# Designing a Binder for a Bacterial Universal Stress Protein

How does a small protein hold on to a surface that is greasy in one spot and charged in the next? That is the problem here. The target is a universal stress protein from Bacteria, and the sequence shown may be one domain of it. Its site mixes apolar side chains with acids, bases and a few polar groups, so a binder has to cover the first while finding partners for the rest.

Target sequence: MTVQKILVPIDYSDHSYRALQWGVSLAEKYGAQMLLLHVLPKAVEEVSTHGPGWEDVPGYYYEGEASGRKPFQSEHIVIDLVEQAQGELYDLIRKEIKEPVSVMVKVAVGKPAEEILQVAREEVADLIVMGTHGRTGLRHMLLGSVAESLVRTAPCPVFTVRAGPTAES

The binder is a 73-residue minibinder that uses two helices and the loop between them.

Starting binder sequence: SEYEKTYEELKKVIKNFFKKLPEFDERSFNIVHNVLVKKVKEFAESADEEYRESVKELEELLEEIKEEFKKLQ

In silico complex, binder last:
């Protein structure tokens, strides 16, 4: 068994930063590629939409029809939001990863557990490295809801990283 | 006009953002807020002077959104 692709979900919590550090170490040891994934909340799509999609279906070109895509500012907001989030992941790479590790980024919109699973399947991840909690996890719980779901349902092993003692006194 | 369409689209997006504030964490809020601030600035730079009050309205909405988000934190 080899590890060639490691998925590291990032929600910018202390737990996810620690998971990133472990992901880098593992990727370096295995010569694996890392994929950093940030999941924007589903509400992002609701900000960008301005009603039923009577004409705003993201276009694809098809032969014989020259309708093409029309640049609507409201439709392009989602693209701008995703690009901004991607930029922040690239900034994170520059700031935190000094090792010679191949790193890719991806941004998804939706529920974290669902989107992480989808990406793990699509990218054929060999390992998920993630924090036990995210930004909203309760301190007294052993696992946050996203980590718990992925441990049960992920198509590959899940490496969970505990935070050290929090400043809970 | 094209500026009127842009104004109405921006206002609608900003109001949708306002309705969904509890669903954002600080980082996703900042991503959306920053992009919308940029879009309003682009509109302000391109629109005729007659839209100056419309620009102020949009800027005030974005500031109100920021204050309301702080209360949710």
């Amino acid at each position: 068994m080899t590890v060639q692709k490691i998925l590291v979900p990032i929600d910018y919590s202390d737990h996810s930063y620690r998971a990133l550090q472990w992901g880098v170490s593992l990727a370096e040891k295995y010569g694996a590629q890392m994929l950093l994934l940030h999941v924007l909340p589903k509400a992002v799509e609701e900000v960008s939409t301005h009603g039923p999609g009577w004409e705003d279906v993201p276009g694809y070109y098809y032969e014989g029809e020259a309708s093409g895509r029309k640049p609507f500012q409201s439709e392009h907001i989602v693209i701008d939001l995703v690009e901004q989030a991607q930029g922040e992941l690239y900034d994170l790479i520059r700031k935190e990863i000094k090792e010679p590790v191949s790193v890719m980024v991806k941004v998804a919109v939706g529920k974290p557990a669902e989107e992480i699973l989808q990406v793990a399947r699509e990218e054929v991840a060999d390992l998920i490295v993630m924090g036990t909690h995210g930004r909203t996890g309760l301190r007294h719980m052993l696992l946050g809801s996203v980590a718990e779901s992925l441990v049960r349902t992920a198509p590959c092993p899940v490496f969970t990283v505990r935070a050290g003692p929090t400043a809970e006194s | 006009s094209e500026y009127e369409k842009t104004y109405e689209e921006l206002k609608k997006v900003i109001k949708n953002f306002f309705k969904k504030l509890p669903e954002f964490d600080e980082r996703s809020f900042n991503i959306v807020h920053n992009v919308l601030v940029k879009k309003v600035k682009e509109f302000a730079e391109s629109a005729d002077e007659e839209y100056r009050e419309s620009v102020k309205e949009l800027e005030e909405l974005l500031e109100e959104i920021k204050e309301e988000f702080k209360k949710l934190q």

Each trial applies its mutations to the template, meaning the best design so far. Every structure and every effect on binding described here is computed from models, and none has been tested by experiment.

## Binder position 39 and its neighbor

Trial 1 makes the mutation lysine 39 to glutamine. In the template, this helix 2 residue lies near target Asp80. What does the change do?

Prediction: the variant ranks worse, and the template stays. Lys39 touches target Ile77 and forms a salt bridge with target Asp80. Gln39 touches target Phe72 instead and keeps only a hydrogen bond to Asp80. A neutral side chain probably answers the acid less well than a positive one.

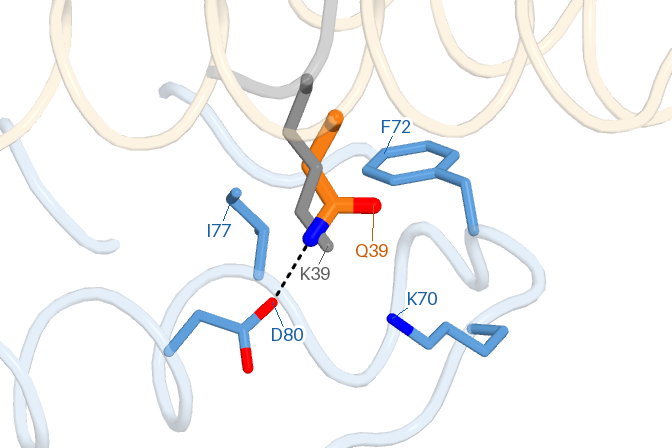
Lysine 39 to glutamine, with the old side chain in gray, the new one in orange, and target residues Lys70, Phe72, Ile77 and Asp80 in blue. Only one of the repeated predictions is pictured each time, with dashes for its possible hydrogen bonds; the text counts only contacts that most of the models share.

Trial 2 combines leucine 36 to lysine with lysine 39 to arginine, both in helix 2. How does the pair fare?

Prediction: it ranks far worse, so the template is unchanged. Leu36 only grazes target Ile77, while Lys39 has the contacts seen in trial 1. The variant cannot be placed reliably on the target, so its contacts explain nothing, and the two mutations cannot be judged separately.

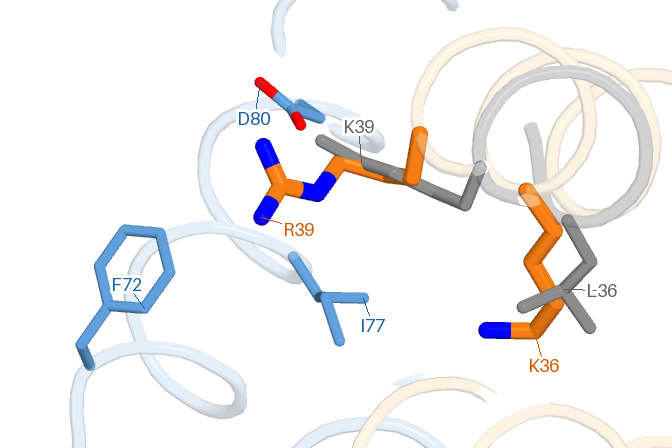
Leucine 36 to lysine and lysine 39 to arginine, near target residues Phe72, Ile77 and Asp80.

## The loop and the middle of helix 2

Trial 3 joins phenylalanine 24 to leucine, in the loop, with valine 35 to proline, in helix 2. What follows?

Prediction: the pair is strongly damaging, and the template stays. Phe24 covers target Pro41, Ala43 and Val44, and Val35 touches target Asp80, Leu81 and Gln84. The model offers no dependable placement for the variant. Proline tends to disrupt helices, which may contribute, but the pair leaves the cause open.

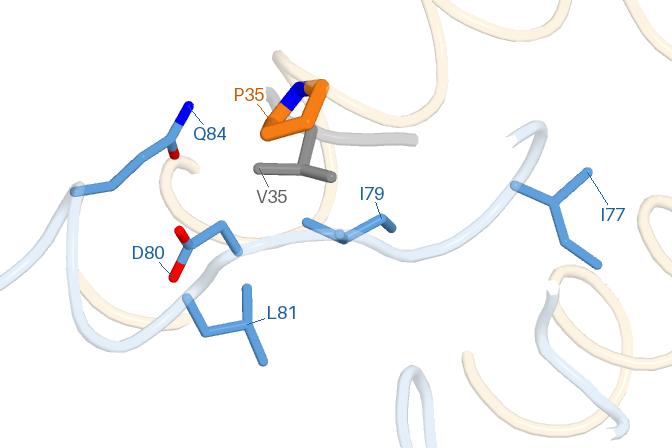
Valine 35 to proline, near target residues Ile77, Ile79, Asp80, Leu81 and Gln84.

Trial 4 pairs arginine 27 to phenylalanine with isoleucine 31 to leucine, both in helix 2. Does the exchange matter?

Prediction: it is tolerated, ranking about level with the template, which is kept. Arg27 touches target Tyr12 and forms a salt bridge with target Glu88; Phe27 touches Tyr12, His38 and Glu88. Leu31 keeps target Leu81, Gln84 and Ala85, gains Leu40 and loses Glu88. Elsewhere, binder Glu26 gains a salt bridge with target Arg135, and Val35 loses Gln84. These gains and losses may roughly cancel.

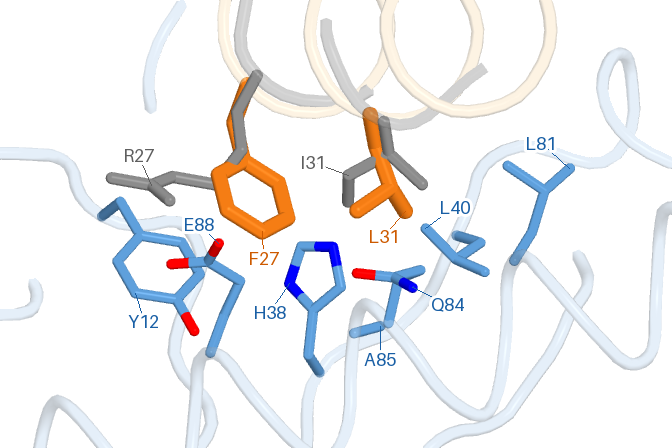
Arginine 27 to phenylalanine and isoleucine 31 to leucine, near target residues Tyr12, His38, Leu40, Leu81, Gln84, Ala85 and Glu88.

## Around target Val47

Trial 5 makes the mutation asparagine 16 to serine, in helix 1. What becomes of this contact point?

Prediction: affinity falls, and the template stays. Asn16 rests against target Val47. Ser16 instead forms a hydrogen bond to the backbone of target Glu46, and binder Glu9 loses its hydrogen bond to target Ser74. The smaller serine probably gives up useful contact with Val47.

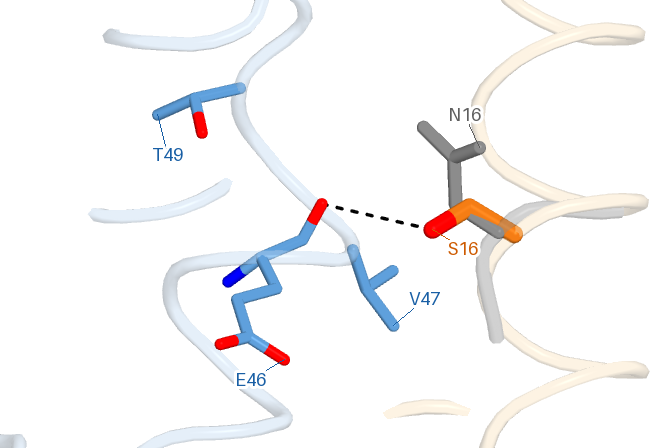
Asparagine 16 to serine, near target residues Glu46, Val47 and Thr49.

Trial 6 makes the mutation leucine 36 to phenylalanine, in helix 2. Does a larger apolar side chain change the ranking?

Prediction: it underperforms the template in silico and is not carried forward. Leu36 merely brushes target Ile77, whereas Phe36 reaches both Ile77 and Val47. Binder Val13 loses its own contact with Val47. With one contact gained and another lost, the contacts do not clearly explain the decline.

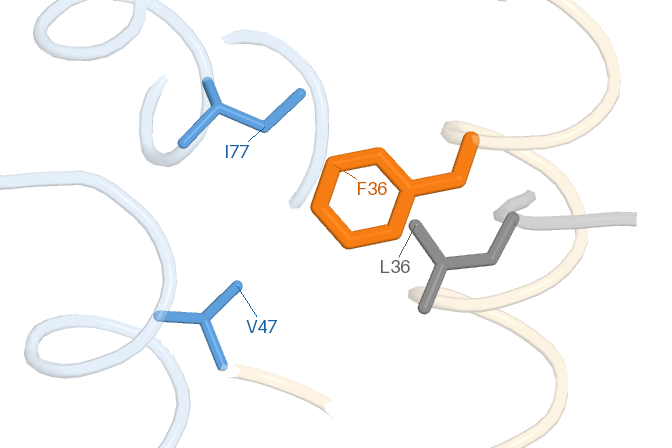
Leucine 36 to phenylalanine, near target residues Val47 and Ile77.

## The loop and the helix flanks

Trial 7 changes two neighboring loop residues: phenylalanine 24 to arginine and aspartate 25 to proline. How does the loop cope?

Prediction: the pair ranks far worse, leaving the template in place. Phe24 covers target Pro41, Ala43 and Val44, and Asp25 forms a salt bridge with target Arg135. The variant has no trustworthy modeled position. Replacing an apolar ring with a charge and removing an acid that faces a base may both hurt, but their shares are unknown.

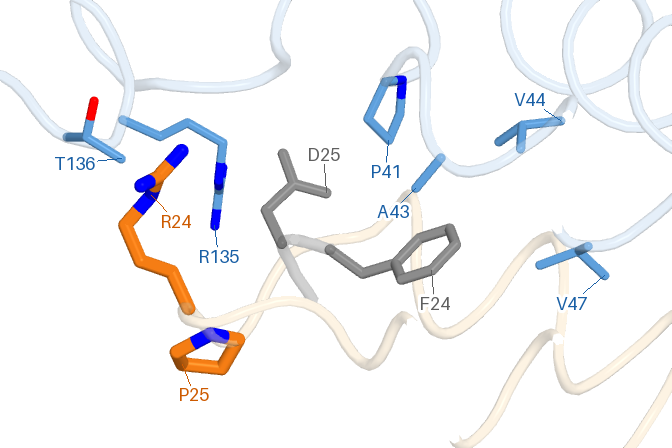
Phenylalanine 24 to arginine and aspartate 25 to proline, with the variant laid onto the earlier design's pose, near target residues Pro41, Ala43, Val44, Val47, Arg135 and Thr136.

Trial 8 combines glutamate 9 to alanine, in helix 1, with valine 35 to isoleucine, in helix 2. What do they do together?

Prediction: they are strongly damaging, and the template stays. Glu9 has a hydrogen bond to target Ser74 that alanine's side chain cannot make, while Val35 touches target Asp80, Leu81 and Gln84. The variant's placement is too uncertain to read, so the size of the drop remains unexplained.

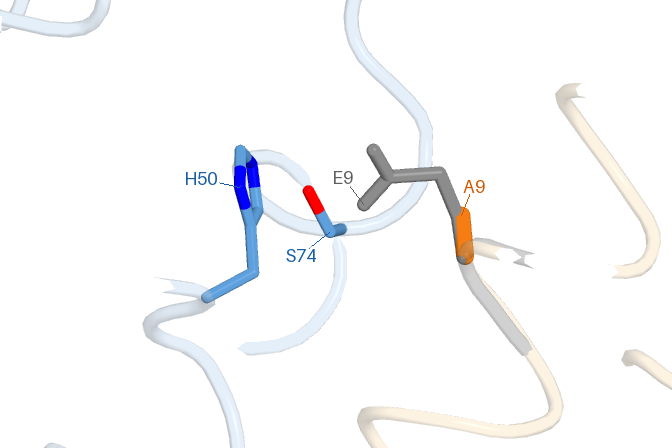
Glutamate 9 to alanine, with the variant laid onto the earlier design's pose, near target residues His50 and Ser74.

## Along helix 2

Trial 9 pairs arginine 27 to phenylalanine with lysine 39 to tyrosine. What happens when both positions become aromatic?

Prediction: affinity rises by a large margin, and this variant becomes the new template. Phe27 gives up the salt bridge with target Glu88 but touches Tyr12, His38 and Glu88. Tyr39 touches target Phe72, Ile77 and Asp80, with a hydrogen bond to Asp80. The gain comes despite losing Glu9's hydrogen bond to Ser74 and Val13's contact with Val47. Broader aromatic contact is a likely reason, though the pair shares the credit.

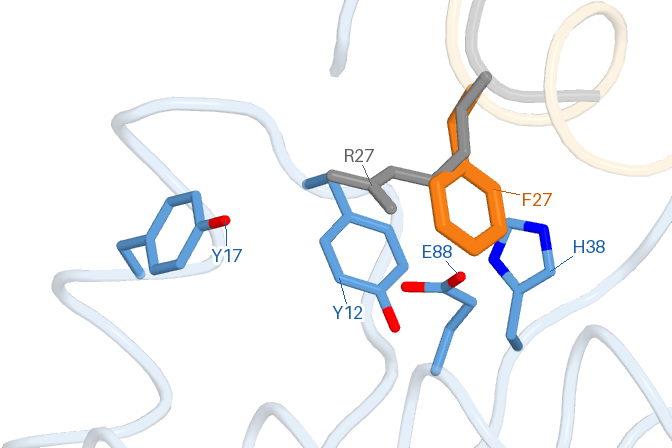
Arginine 27 to phenylalanine, near target residues Tyr12, Tyr17, His38 and Glu88.

Trial 10 makes the mutation valine 35 to leucine. Does the longer side chain alter the result?

Prediction: it is tolerated, with a rank close to the template's, which is retained. Val35 touches target Leu81 and Gln84, and Leu35 adds Asp80. Binder Ile31 loses Ala85, while binder Glu23 no longer sits close to the like-charged target Glu46. Both side chains are apolar, which may be why the change is mild.

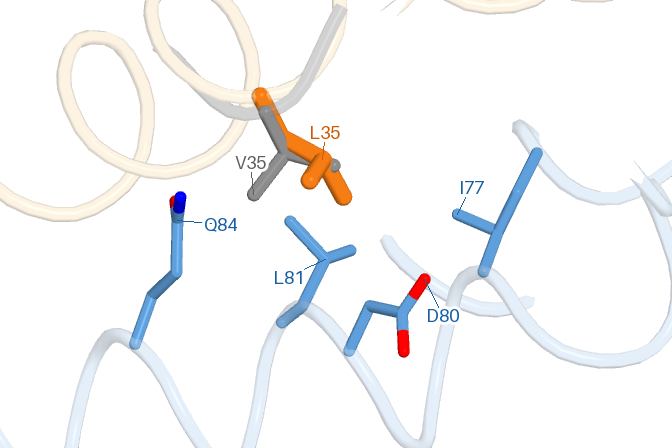
Valine 35 to leucine, near target residues Ile77, Asp80, Leu81 and Gln84.

Trial 11 combines phenylalanine 24 to tryptophan, in the loop, with leucine 36 to asparagine, in helix 2. How does this pair rank?

Prediction: far worse than the template, which stays. Trp24 keeps target Pro41, Ala43 and Val44 and adds Val47. Asn36 loses Leu36's faint touch on Ile77, and Glu23 moves out of Glu46's reach. These contacts do not account for so large a fall, and neither mutation can be singled out.

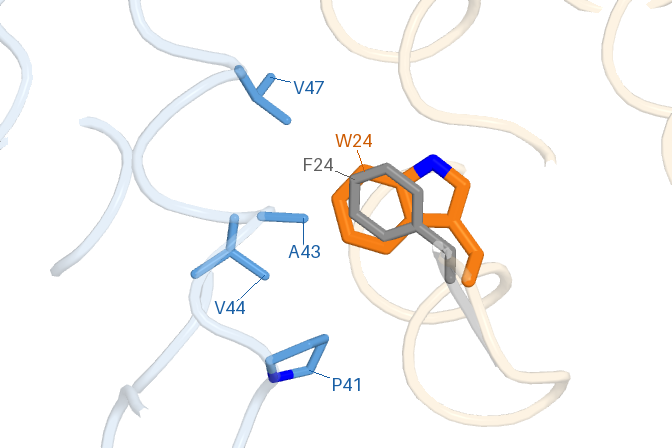
Phenylalanine 24 to tryptophan, near target residues Pro41, Ala43, Val44 and Val47.

## Around target Phe72

Trial 12 makes the mutation leucine 10 to alanine, in helix 1. How much does this side chain contribute?

Prediction: the change is tolerated and ranks about the same, so the template is kept. Both Leu10 and Ala10 touch target Phe72, and binder Val13 gains contact with Ile77. Leucine's extra bulk seems to matter little here.

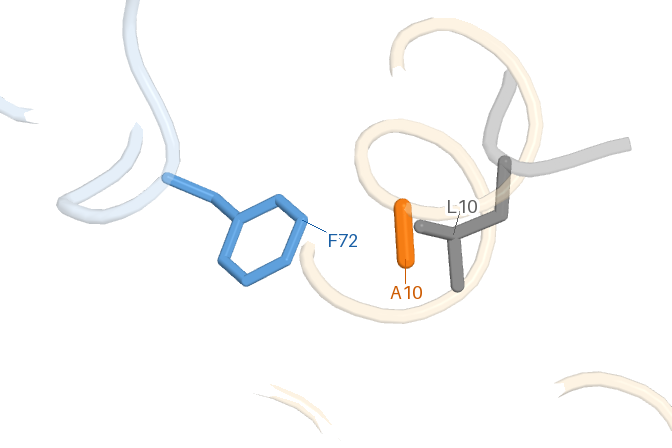
Leucine 10 to alanine, near target residue Phe72.

Trial 13 makes the mutation tyrosine 39 to lysine, restoring the starting residue in the current template. What is the effect?

Prediction: the variant ranks worse, and tyrosine stays. Lys39 keeps contact with target Phe72 and gains a salt bridge with Asp80, but loses Ile77 and the hydrogen bond. Val13 regains Val47. The charge apparently does not make up for the aromatic ring, which supports a role for Tyr39 in trial 9.

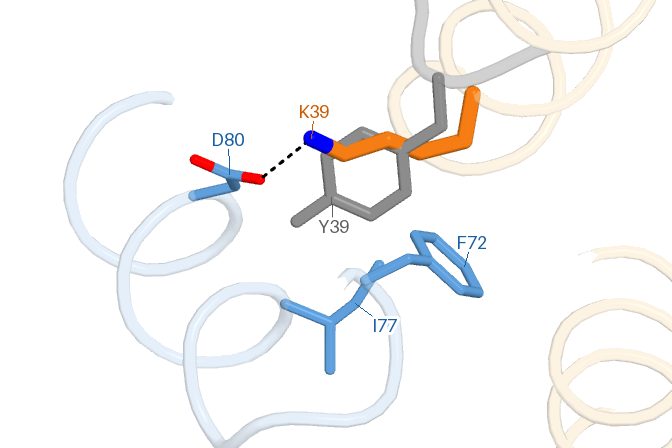
Tyrosine 39 to lysine, near target residues Phe72, Ile77 and Asp80.

Trial 14 pairs leucine 10 to tyrosine with valine 13 to arginine, both in helix 1. Can the helix accommodate them?

Prediction: the pair is strongly damaging, and the template stays. Tyr10 still touches target Phe72. Arg13 keeps Phe72, touches Ser48 and forms hydrogen bonds to the backbone of Val47 and Ser48. However, the binder shifts on the target: Lys12 loses Thr49, and Asn16 loses both its contact with Val47 and its hydrogen bond to that residue's backbone. The added bulk may force the shift.

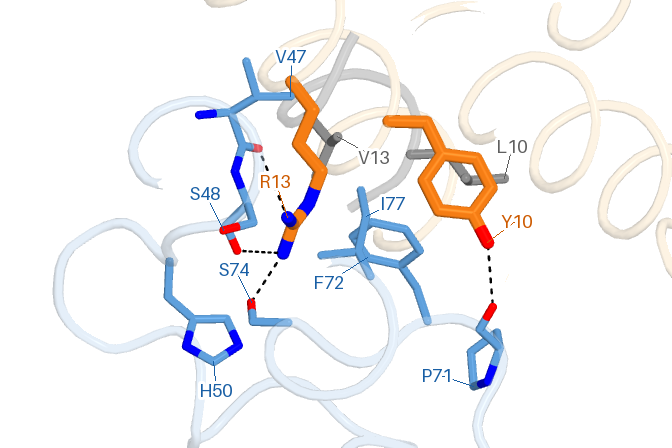
Leucine 10 to tyrosine and valine 13 to arginine, near target residues Val47, Ser48, His50, Pro71, Phe72, Ser74 and Ile77.

Trial 15 combines tyrosine 3 to asparagine, in helix 1, with tyrosine 39 to glutamate. What does an acid do at position 39?

Prediction: the pair ranks worse, and the template is unchanged. Residue 3 has no lasting target contact before or after. Glu39 keeps Phe72 but loses Ile77 and sits close to the like-charged Asp80. Glu9 regains its hydrogen bond to Ser74, Val13 gains Ser74 and Leu36 gains Ile77. Repulsion at Asp80 may outweigh these gains, though the mutations were not separated.

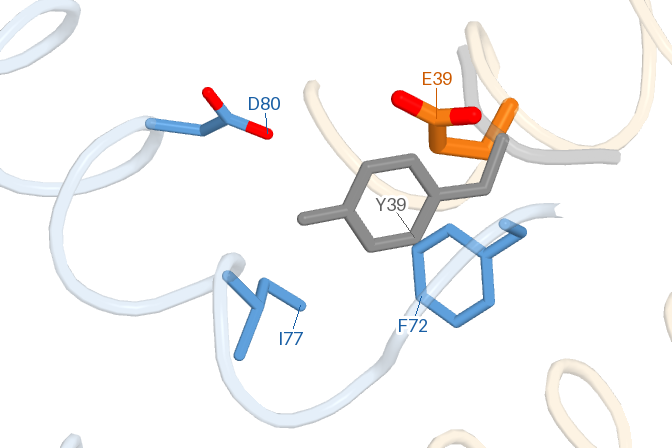
Tyrosine 39 to glutamate, near target residues Phe72, Ile77 and Asp80.

## The edges of the interface

Trial 16 makes the mutation serine 28 to aspartate, in helix 2. What does a negative charge do beside target Pro41?

Prediction: it is advantageous, and the variant becomes the new template. Ser28 touches Pro41; Asp28 keeps that contact and adds a hydrogen bond to target His38. Glu23 also leaves the vicinity of Glu46. The new polar partnership with His38 is a plausible source of the gain.

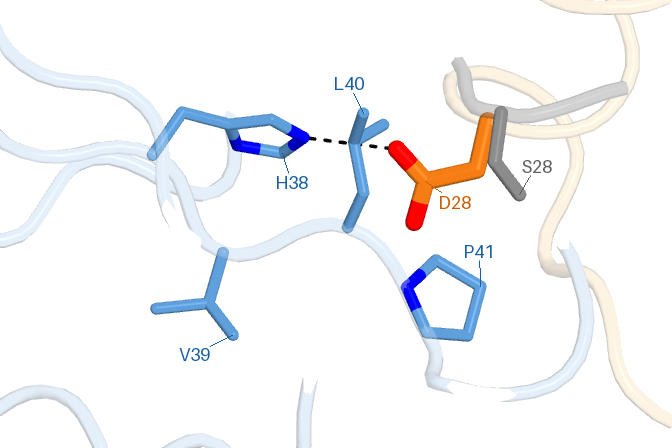
Serine 28 to aspartate, near target residues His38, Val39, Leu40 and Pro41.

Trial 17 makes the mutation serine 46 to tryptophan, farther along helix 2. Does a large ring find something to hold?

Prediction: the variant ranks about level with the template, which stays. Ser46 has only a marginal touch on target Arg69, while Trp46 rests on Pro71. The added contact seems to be worth little.

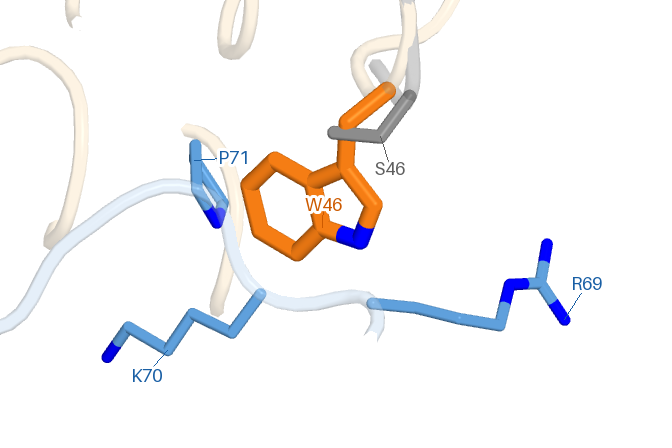
Serine 46 to tryptophan, near target residues Arg69, Lys70 and Pro71.

Trial 18 makes the mutation leucine 10 to histidine, in helix 1. Does a polar ring serve as well?

Prediction: it is tolerated, with no clear change in rank, and the template remains. His10 has no lasting target contact, so Leu10's touch on Phe72 is lost. Asn16 gains a hydrogen bond to the backbone of target Ser48, which may compensate.

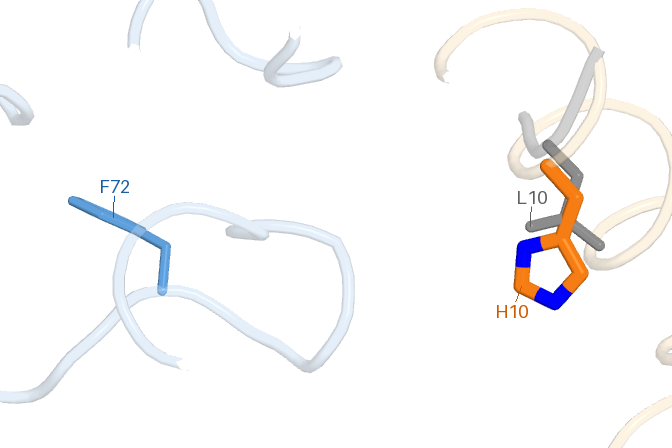
Leucine 10 to histidine, near target residue Phe72.

The overall best is the trial 16 design, carrying Phe27, Asp28 and Tyr39. It is predicted to rank far better than the start.

Final binder sequence: SEYEKTYEELKKVIKNFFKKLPEFDEFDFNIVHNVLVKYVKEFAESADEEYRESVKELEELLEEIKEEFKKLQ

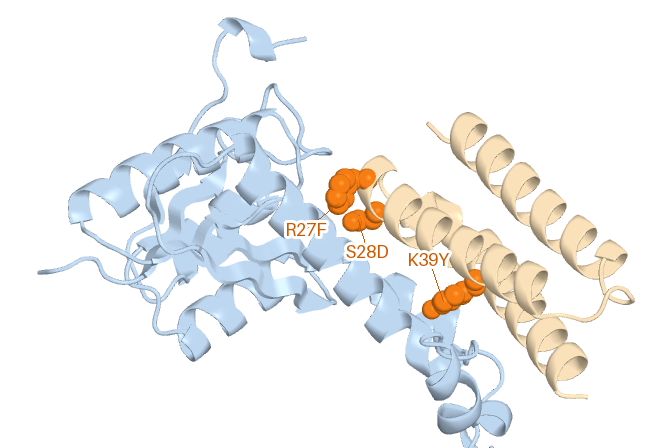
The whole final complex, with the target in pale blue, the binder in pale orange, and the side chains that differ from the start as orange spheres.

## What this target wants from a binder

The predictions favor an aromatic residue with a polar group at position 39: tyrosine touches Phe72 and Ile77 and hydrogen-bonds to Asp80. Lysine is worse there, and glutamate fares worse in a pair, so an acid facing Asp80 is best avoided. Position 28 favors an acid that can pair with His38. Phenylalanine at 27 suits Tyr12 and His38, but its own share of the gain is unproven.

Position 16 favors asparagine over serine, beside Val47. At 35, valine and leucine perform alike. Keeping Phe24 over Pro41, Ala43 and Val44, and Asp25 opposite Arg135, is prudent, although both were changed only in pairs. At 36, leucine is safer than phenylalanine. Positions 10 and 46 look permissive to the single mutations tried, but bulk at 10 and 13 together is predicted to dislodge the binder. Above all, more contacts do not guarantee a better predicted rank.